An exposed tryptophan, set on a strand among charged side chains, marks the binding site on our target, a secreted protein from Bauldia. The rest of the site mixes tyrosines, acidic residues and small nonpolar groups.

The target sequence is: MMMRKLVSSVALLVMTAPAFAAEPFEGSWAYDCSIPAGDLVPTVIKDGKIVYYESECDIGSVTPVGTAGQAWKVTASCAGEGETWDRNMMLAVEVGNEGEPVQLIEVDLDAGYVVANRRCGD

The binder is a nanobody that starts as: QVQLVESGGGLVQAGGSLRLSCAASGFPIIIHSVYWYRQAPGKEREWVAAIKPRTGTTEYADSVKGRFTISRDNAKNTVYLQMNSLKPEDTAVYYCYVKWQAKYWGQGTQVTVSA

Predicted structure:
């Protein structure tokens, strides 16, 4: 007599993580979006990465600053051109009349730089 | 507005020295590789030196190694090319170059080394 323990087949419900709404700072950003597409290399923020011309950063933490949902403290781990480094950043987004992101302000807190970028089309 | 402006060129005798400057505006120079190129009359533009972002690791073309030094001053958002033991074959227009959100070239500064 074979004793079958009914192992509860827990149906392995593979819960895919719900698609998160894009953060307002996600997108393609450049100082001058009118540069022709063959020449333009925008800063792309997507999928937990910030991608530059010759480097990319993996976003570590994102901490909202204030209550307006338009500014964040960001940490990132970056690599490029055979080097690695960490970044402490502030990101801020200016929104237009319909609440759409129109400008990204990038602050490098360690190097003391500020870069203003416009939202380029996807 | 994004701009690279070279300065410090001029006429110098062989064996002399010059320091070129590349002042950047509109973007932070420390987070990009900065390159010096030069172009002599009738020749193709050639790479001279580079400084890598953040660490400041430097690289040089063989023809200038030991004589030229690239450096940067992050507070002034400026990169320098110190040129020592200059030779007539160093005569060229010197350009700084950055890849940021496009390829950016300065207008160039003339260096003339007389025999």

Residues are numbered sequentially along each chain, without an antibody numbering scheme. Every structure and binding change here is computed, and none has been measured. Each round alters the best design so far, which we call the template.

## Round 1: K99→W

In CDR3, binder K99 lies against target Y53 and E54 and forms a salt bridge with the glutamate. The K99→W variant is predicted to bind worse. Tryptophan keeps only the Y53 contact, so the lost charge pairing is the likely cost.

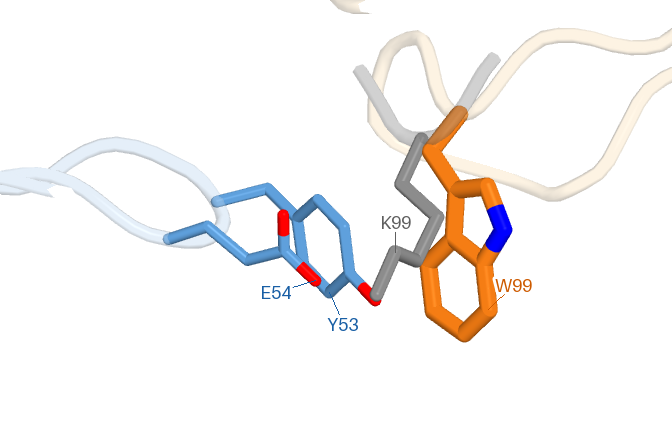
K99→W beside target Y53 and E54, with the old side chain gray, the new one orange and target residues blue. Each close-up shows one of several predicted models, with close polar atoms joined by dashes; a bond that most other predictions lack is treated as absent in the text.

## Round 2: R54→Y

In CDR2, binder R54 rests on target W85 and pairs with D108, but sits near the positive R87. With R54→Y, the modelled association is favored, and this variant becomes the template. Tyrosine contacts all three and hydrogen bonds to R87 and D108. A neutral ring probably fills the spot without the repulsion between two arginines.

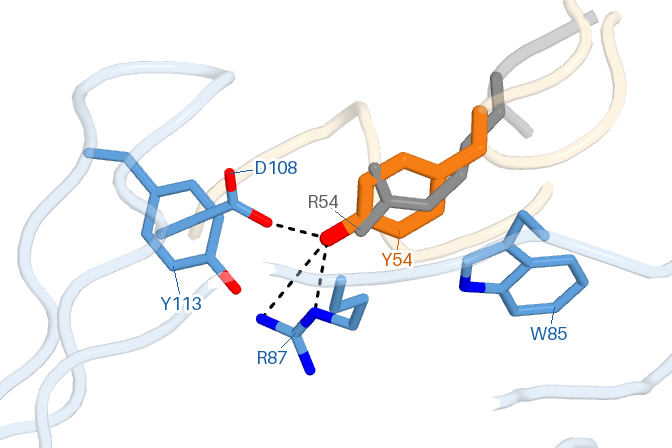
R54→Y among target W85, R87, D108 and Y113.

## Round 3: W100→F

Binder W100, in CDR3, leans on target Y31 and V115. The sequence containing W100→F is expected to bind about as tightly, so the template stands. Phenylalanine only grazes target Y31, Y53 and V115, which suggests that tryptophan's bulk adds little.

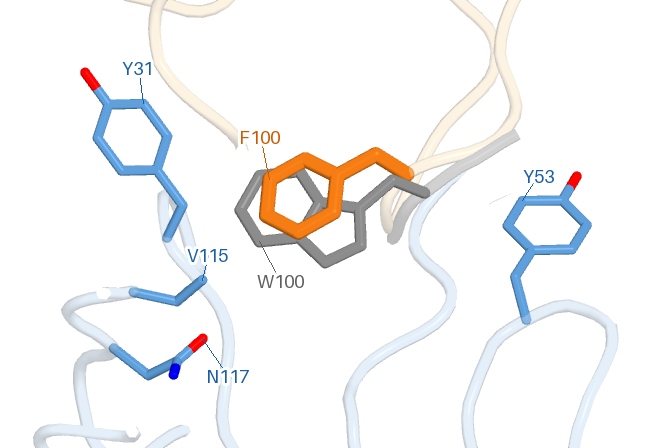
W100→F near target Y31, Y53, V115 and N117.

## Round 4: T55→N

Binder T55, in CDR2, touches target E83 and hydrogen bonds to it. Judged against the template, the T55→N variant's predicted hold is neither firmer nor looser, and threonine stays. Asparagine keeps that bond and adds one to the backbone of target T84, while binder S33 loses its bond to target E81. These effects may cancel.

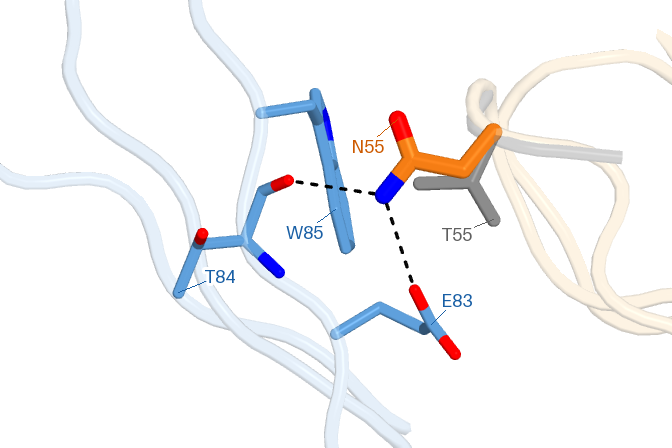
T55→N beside target E83, T84 and W85.

## Round 5: H32→V + W100→Y

Binder H32, in CDR1, has no lasting target contact, while W100 meets target Y31 and V115. The H32→V + W100→Y variant is computed to bind better, and both changes enter the template.

The valine brushes target E54, and the tyrosine lightly touches target Y53, V115 and N117. The binder's S33 trades its bond to target E81 for a backbone bond to E54, and binder Y54 gains one to target Y113. The loops may settle more favorably, but neither change can be credited alone.

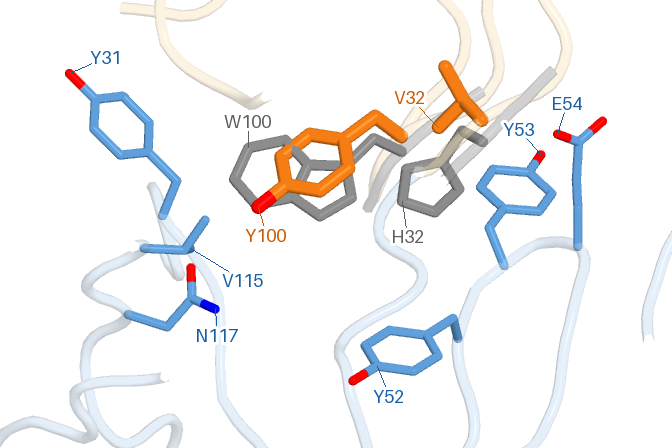
H32→V + W100→Y near target Y31, Y53, E54, V115 and N117.

## Round 6: K99→L

Binder K99 offers target Y53 and E54 both a hydrocarbon stem and a charged tip. For the binder carrying K99→L, association is predicted to be disfavored. Leucine still touches both residues but cannot form the salt bridge, so packing alone seems insufficient.

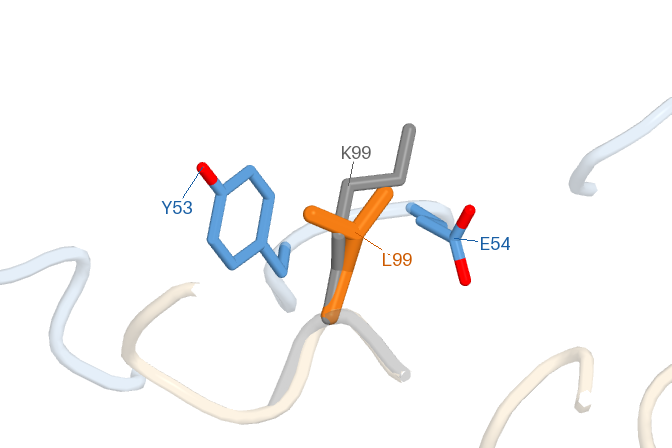
K99→L beside target Y53 and E54.

## Round 7: Y54→R + T57→G

Binder Y54 lies on target W85 and R87 and hydrogen bonds to R87, D108 and Y113. Binder T57, also in CDR2, bonds to target E83. The sequence containing Y54→R + T57→G is modelled as binding more loosely. Arginine regains the D108 salt bridge but again faces R87, and glycine loses hold of E83. Repulsion would fit round 2, though the glycine may contribute.

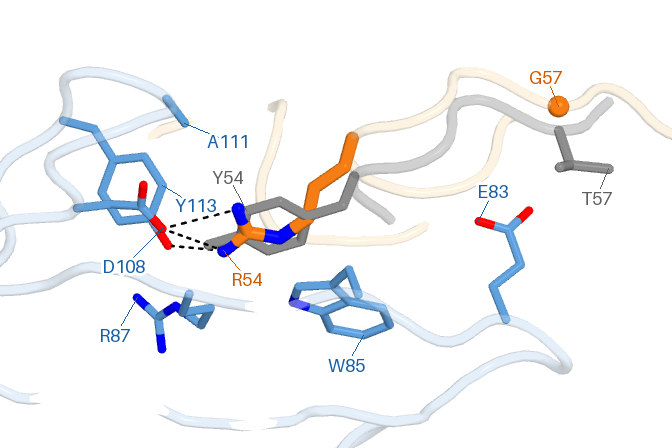
Y54→R + T57→G with target E83, W85, R87, D108 and Y113.

## Round 8: S33→G

Binder S33, in CDR1, hydrogen bonds through its backbone to target E54. The S33→G variant's computed hold matches the template's, and serine stays. Glycine makes the same bond, as we might expect when an interaction needs no side chain.

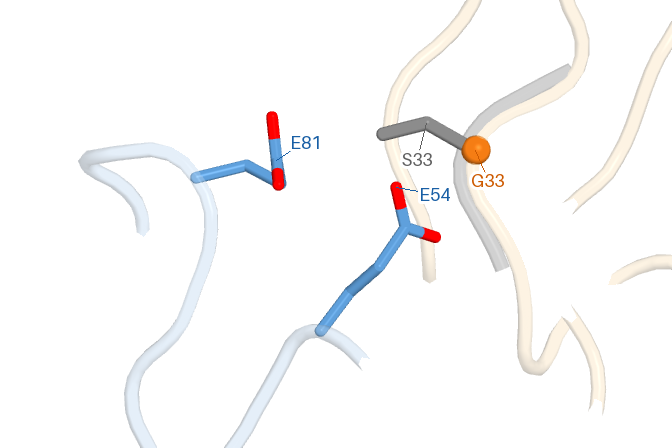
S33→G near target E54 and E81.

## Round 9: I31→F + K52→Y

Binder I31, in CDR1, touches target Y113. Binder K52, in CDR2, lies along target E81 and E83, bonding to the backbone of the first and forming a salt bridge with the second. The I31→F + K52→Y variant is predicted to bind worse.

Phenylalanine shifts to target V115, tyrosine meets both glutamates without the polar bonds, and binder Y54 loses its bond to target Y113. The rings may fit awkwardly, but we cannot separate their effects.

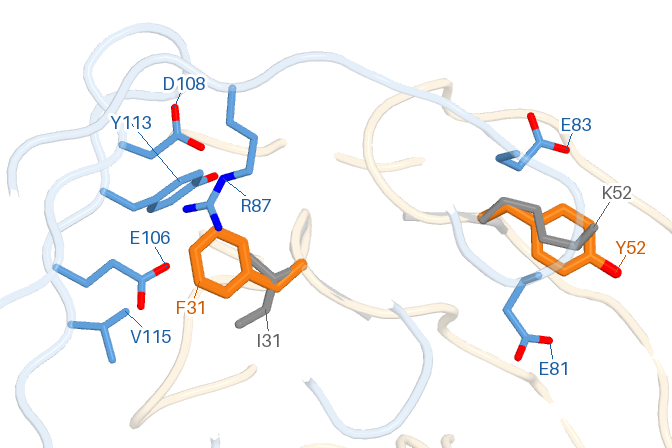
I31→F + K52→Y with target E81, E83, Y113 and V115.

## Round 10: T57→I + K99→I

Binder T57 hydrogen bonds to target E83, and binder K99 pairs with target E54. With T57→I + K99→I, the modelled association is strongly disfavored. The isoleucines rest on target E83 and Y53 respectively, and both polar links disappear. The missing salt bridge probably explains part of this large drop, though each change's share is unknown.

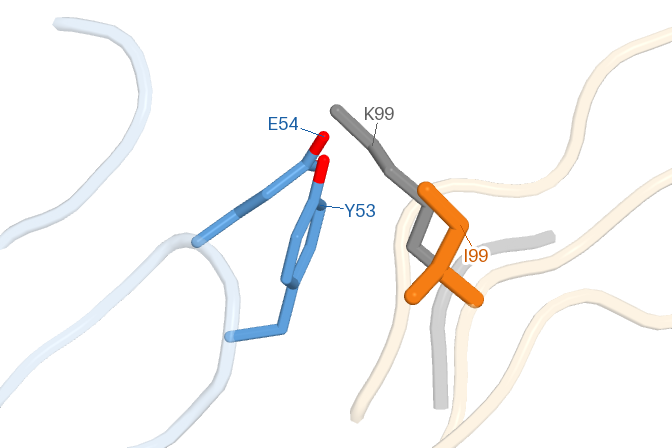
K99→I beside target Y53 and E54.

## Round 11: Q101→F

Binder Q101, in CDR3, sits on target A30 and hydrogen bonds to T43, N117 and the backbone of Y31. Its own backbone pairs with that of target V41. The sequence containing Q101→F is expected to bind more loosely. Phenylalanine keeps the backbone pairing and covers target A30, Y31, P42, T43 and N117, but broader contact apparently cannot replace the amide's bonds.

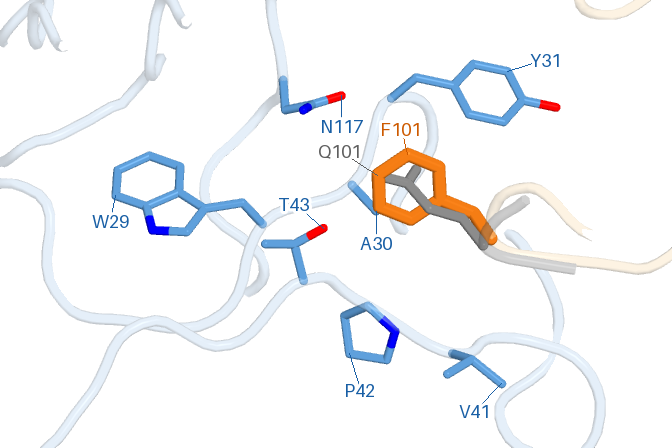
Q101→F among target A30, Y31, V41, P42, T43 and N117.

## Round 12: S33→T + Y35→D

In CDR1, the backbone of binder S33 bonds to target E54, and binder Y35 bonds to target E81. The predicted hold of S33→T + Y35→D is about the same as the template's, and neither change is kept. Threonine preserves the backbone bond, while aspartate finds no stable partner. The bond to E81 therefore looks dispensable.

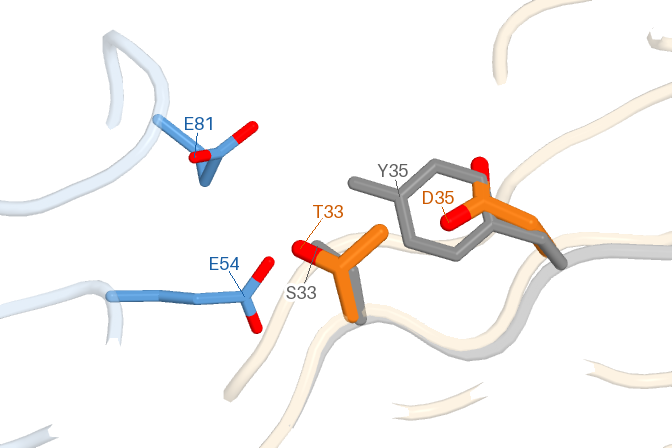
S33→T + Y35→D near target E54 and E81.

## Round 13: V32→A + T57→V

Binder V32 skims target E54, and binder T57 hydrogen bonds to target E83. The V32→A + T57→V variant is computed to bind no differently, leaving the template unchanged. Alanine still skims E54, and valine touches E83 without bonding. Threonine's hydroxyl seems to matter little, unless the changes offset each other.

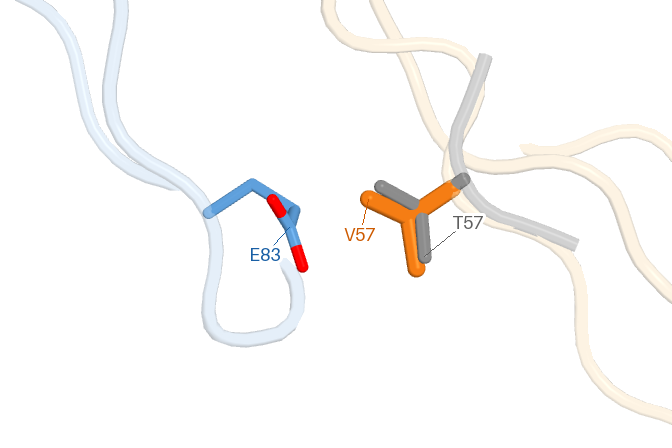
T57→V beside target E83.

## Round 14: K99→S

Here a short polar side chain replaces the binder lysine that pairs with target E54. For the binder carrying K99→S, predicted association is less favorable than the template's. Serine contacts target Y53 and E54 without a salt bridge. Aromatic, aliphatic and polar replacements now all point to the charge as the likely requirement.

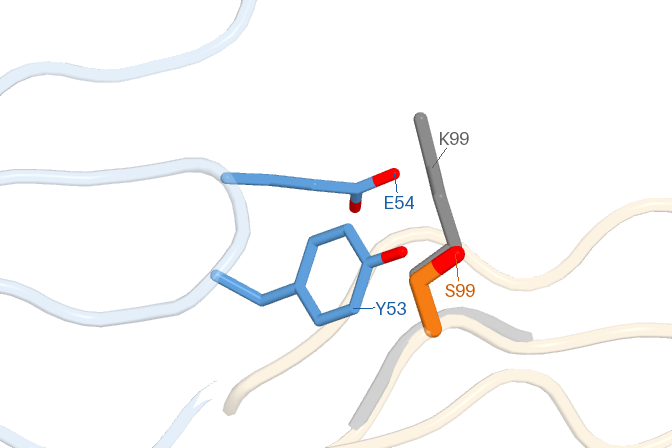
K99→S beside target Y53 and E54.

## Round 15: K52→H

Binder K52 bonds to the backbone of target E81 and forms a salt bridge with E83. The sequence containing K52→H is modelled as binding about as tightly, and lysine stays. Histidine lies against both glutamates with neither bond. This salt bridge appears replaceable, so its loss alone is unlikely to explain round 9.

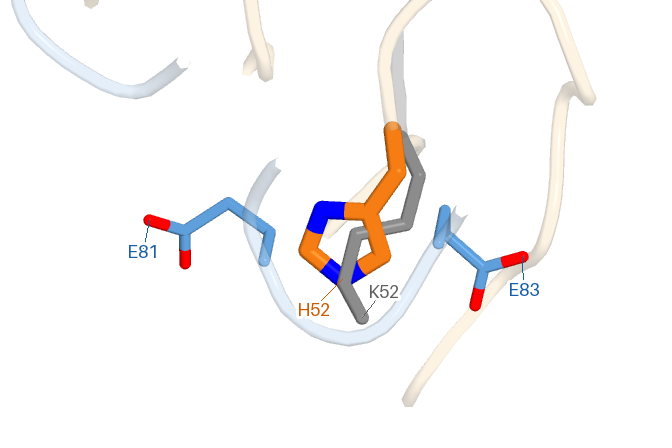
K52→H beside target E81 and E83.

## Round 16: Y100→F

Binder Y100 makes glancing contact with target Y53, V115 and N117. Judged against the template, the Y100→F variant's computed hold is looser. Phenylalanine grazes target Y31, Y53 and V115. Elsewhere, binder I31 leaves target Y113, and the hydrogen bonds gained in round 5 vanish. The hydroxyl seems to help, although its own contacts do not show how.

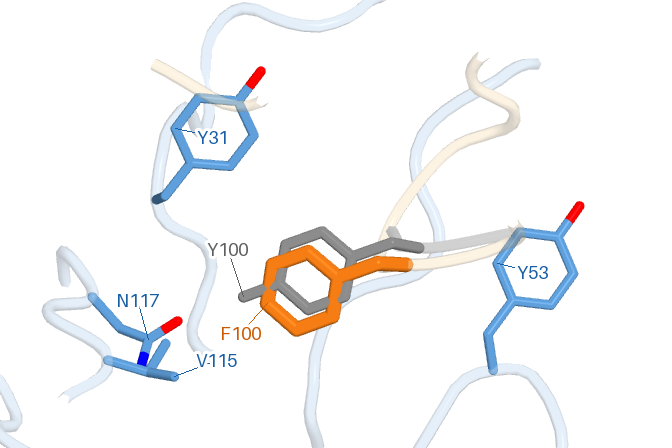
Y100→F near target Y31, Y53, V115 and N117.

## Round 17: Y54→I

Binder Y54 spans target W85 and R87 and bonds to R87, D108 and Y113. The Y54→I variant is predicted to bind worse. Isoleucine scarcely reaches target W85, A111 and Y113 and makes none of those bonds. Being uncharged is apparently not enough here, and tyrosine's reach and polar tip probably count too.

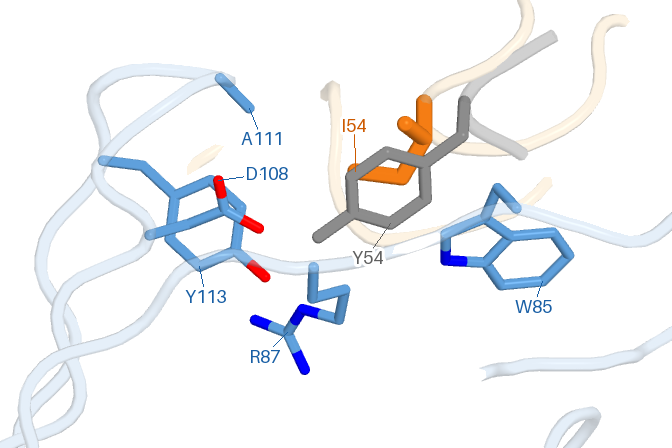
Y54→I among target W85, R87, D108, A111 and Y113.

## Round 18: P53→L

Binder P53, in CDR2, rests against target E81 and W85. With P53→L, the modelled association is favored, and leucine joins the template. It touches the same residues, while binder Y54 and Q101 lose their bonds to target D108 and T43 respectively. The contacts do not explain the gain, though leucine may cover the tryptophan better or relax the loop.

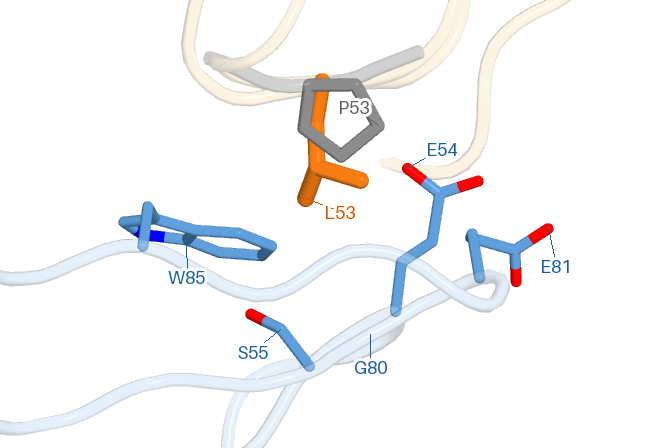
P53→L near target E54, S55, G80, E81 and W85.

## Round 19: Q101→Y

Binder Q101 now touches target A30 and bonds to N117 and the backbones of Y31 and V41. The sequence containing Q101→Y is expected to bind more loosely. Tyrosine packs broadly, keeps the V41 pairing and bonds to target T43 and N117. Like phenylalanine, however, it misses the Y31 backbone, suggesting that this bond or glutamine's slimmer shape matters.

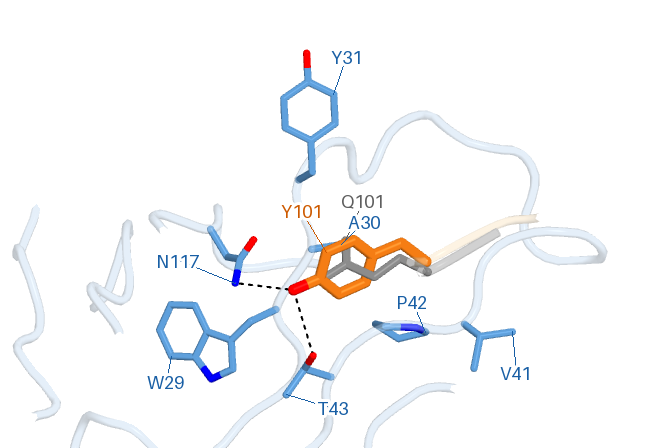
Q101→Y among target A30, Y31, V41, P42, T43 and N117.

## What this target wants

The best design carries H32→V + P53→L + R54→Y + W100→Y. It is predicted to bind far better than the starting nanobody, and its interface is modelled with confidence.

Its sequence is: QVQLVESGGGLVQAGGSLRLSCAASGFPIIIVSVYWYRQAPGKEREWVAAIKLYTGTTEYADSVKGRFTISRDNAKNTVYLQMNSLKPEDTAVYYCYVKYQAKYWGQGTQVTVSA

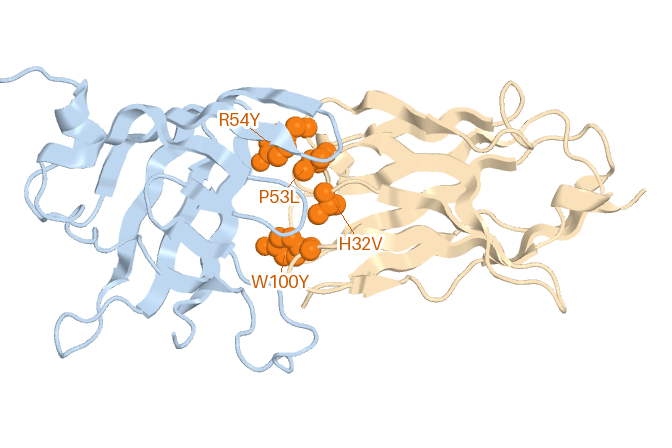
The whole final complex, with the target pale blue, the binder pale orange and side chains that differ from the start as orange spheres.

In the binder's CDR3, the predictions favor lysine at 99 to pair with target E54, and glutamine at 101 to bond with target N117 and the Y31 backbone. At 100 they prefer tyrosine, which ends up against target Y31, over phenylalanine. Valine at 32 accompanies it, with no demonstrated benefit of its own.

In CDR2, they favor leucine at 53 and tyrosine at 54, both against the target's exposed W85, with the tyrosine also reaching target R87 and Y113. Binder positions 32, 33, 35, 52, 55 and 57 look more forgiving, since each accepts at least one replacement with little predicted effect.

The predictions argue against removing the charge at binder position 99, placing an aromatic ring at 101, or using arginine or a short aliphatic side chain at 54. Overall, they favor uncharged packing around the target's tryptophan together with a few well-placed polar bonds from CDR3.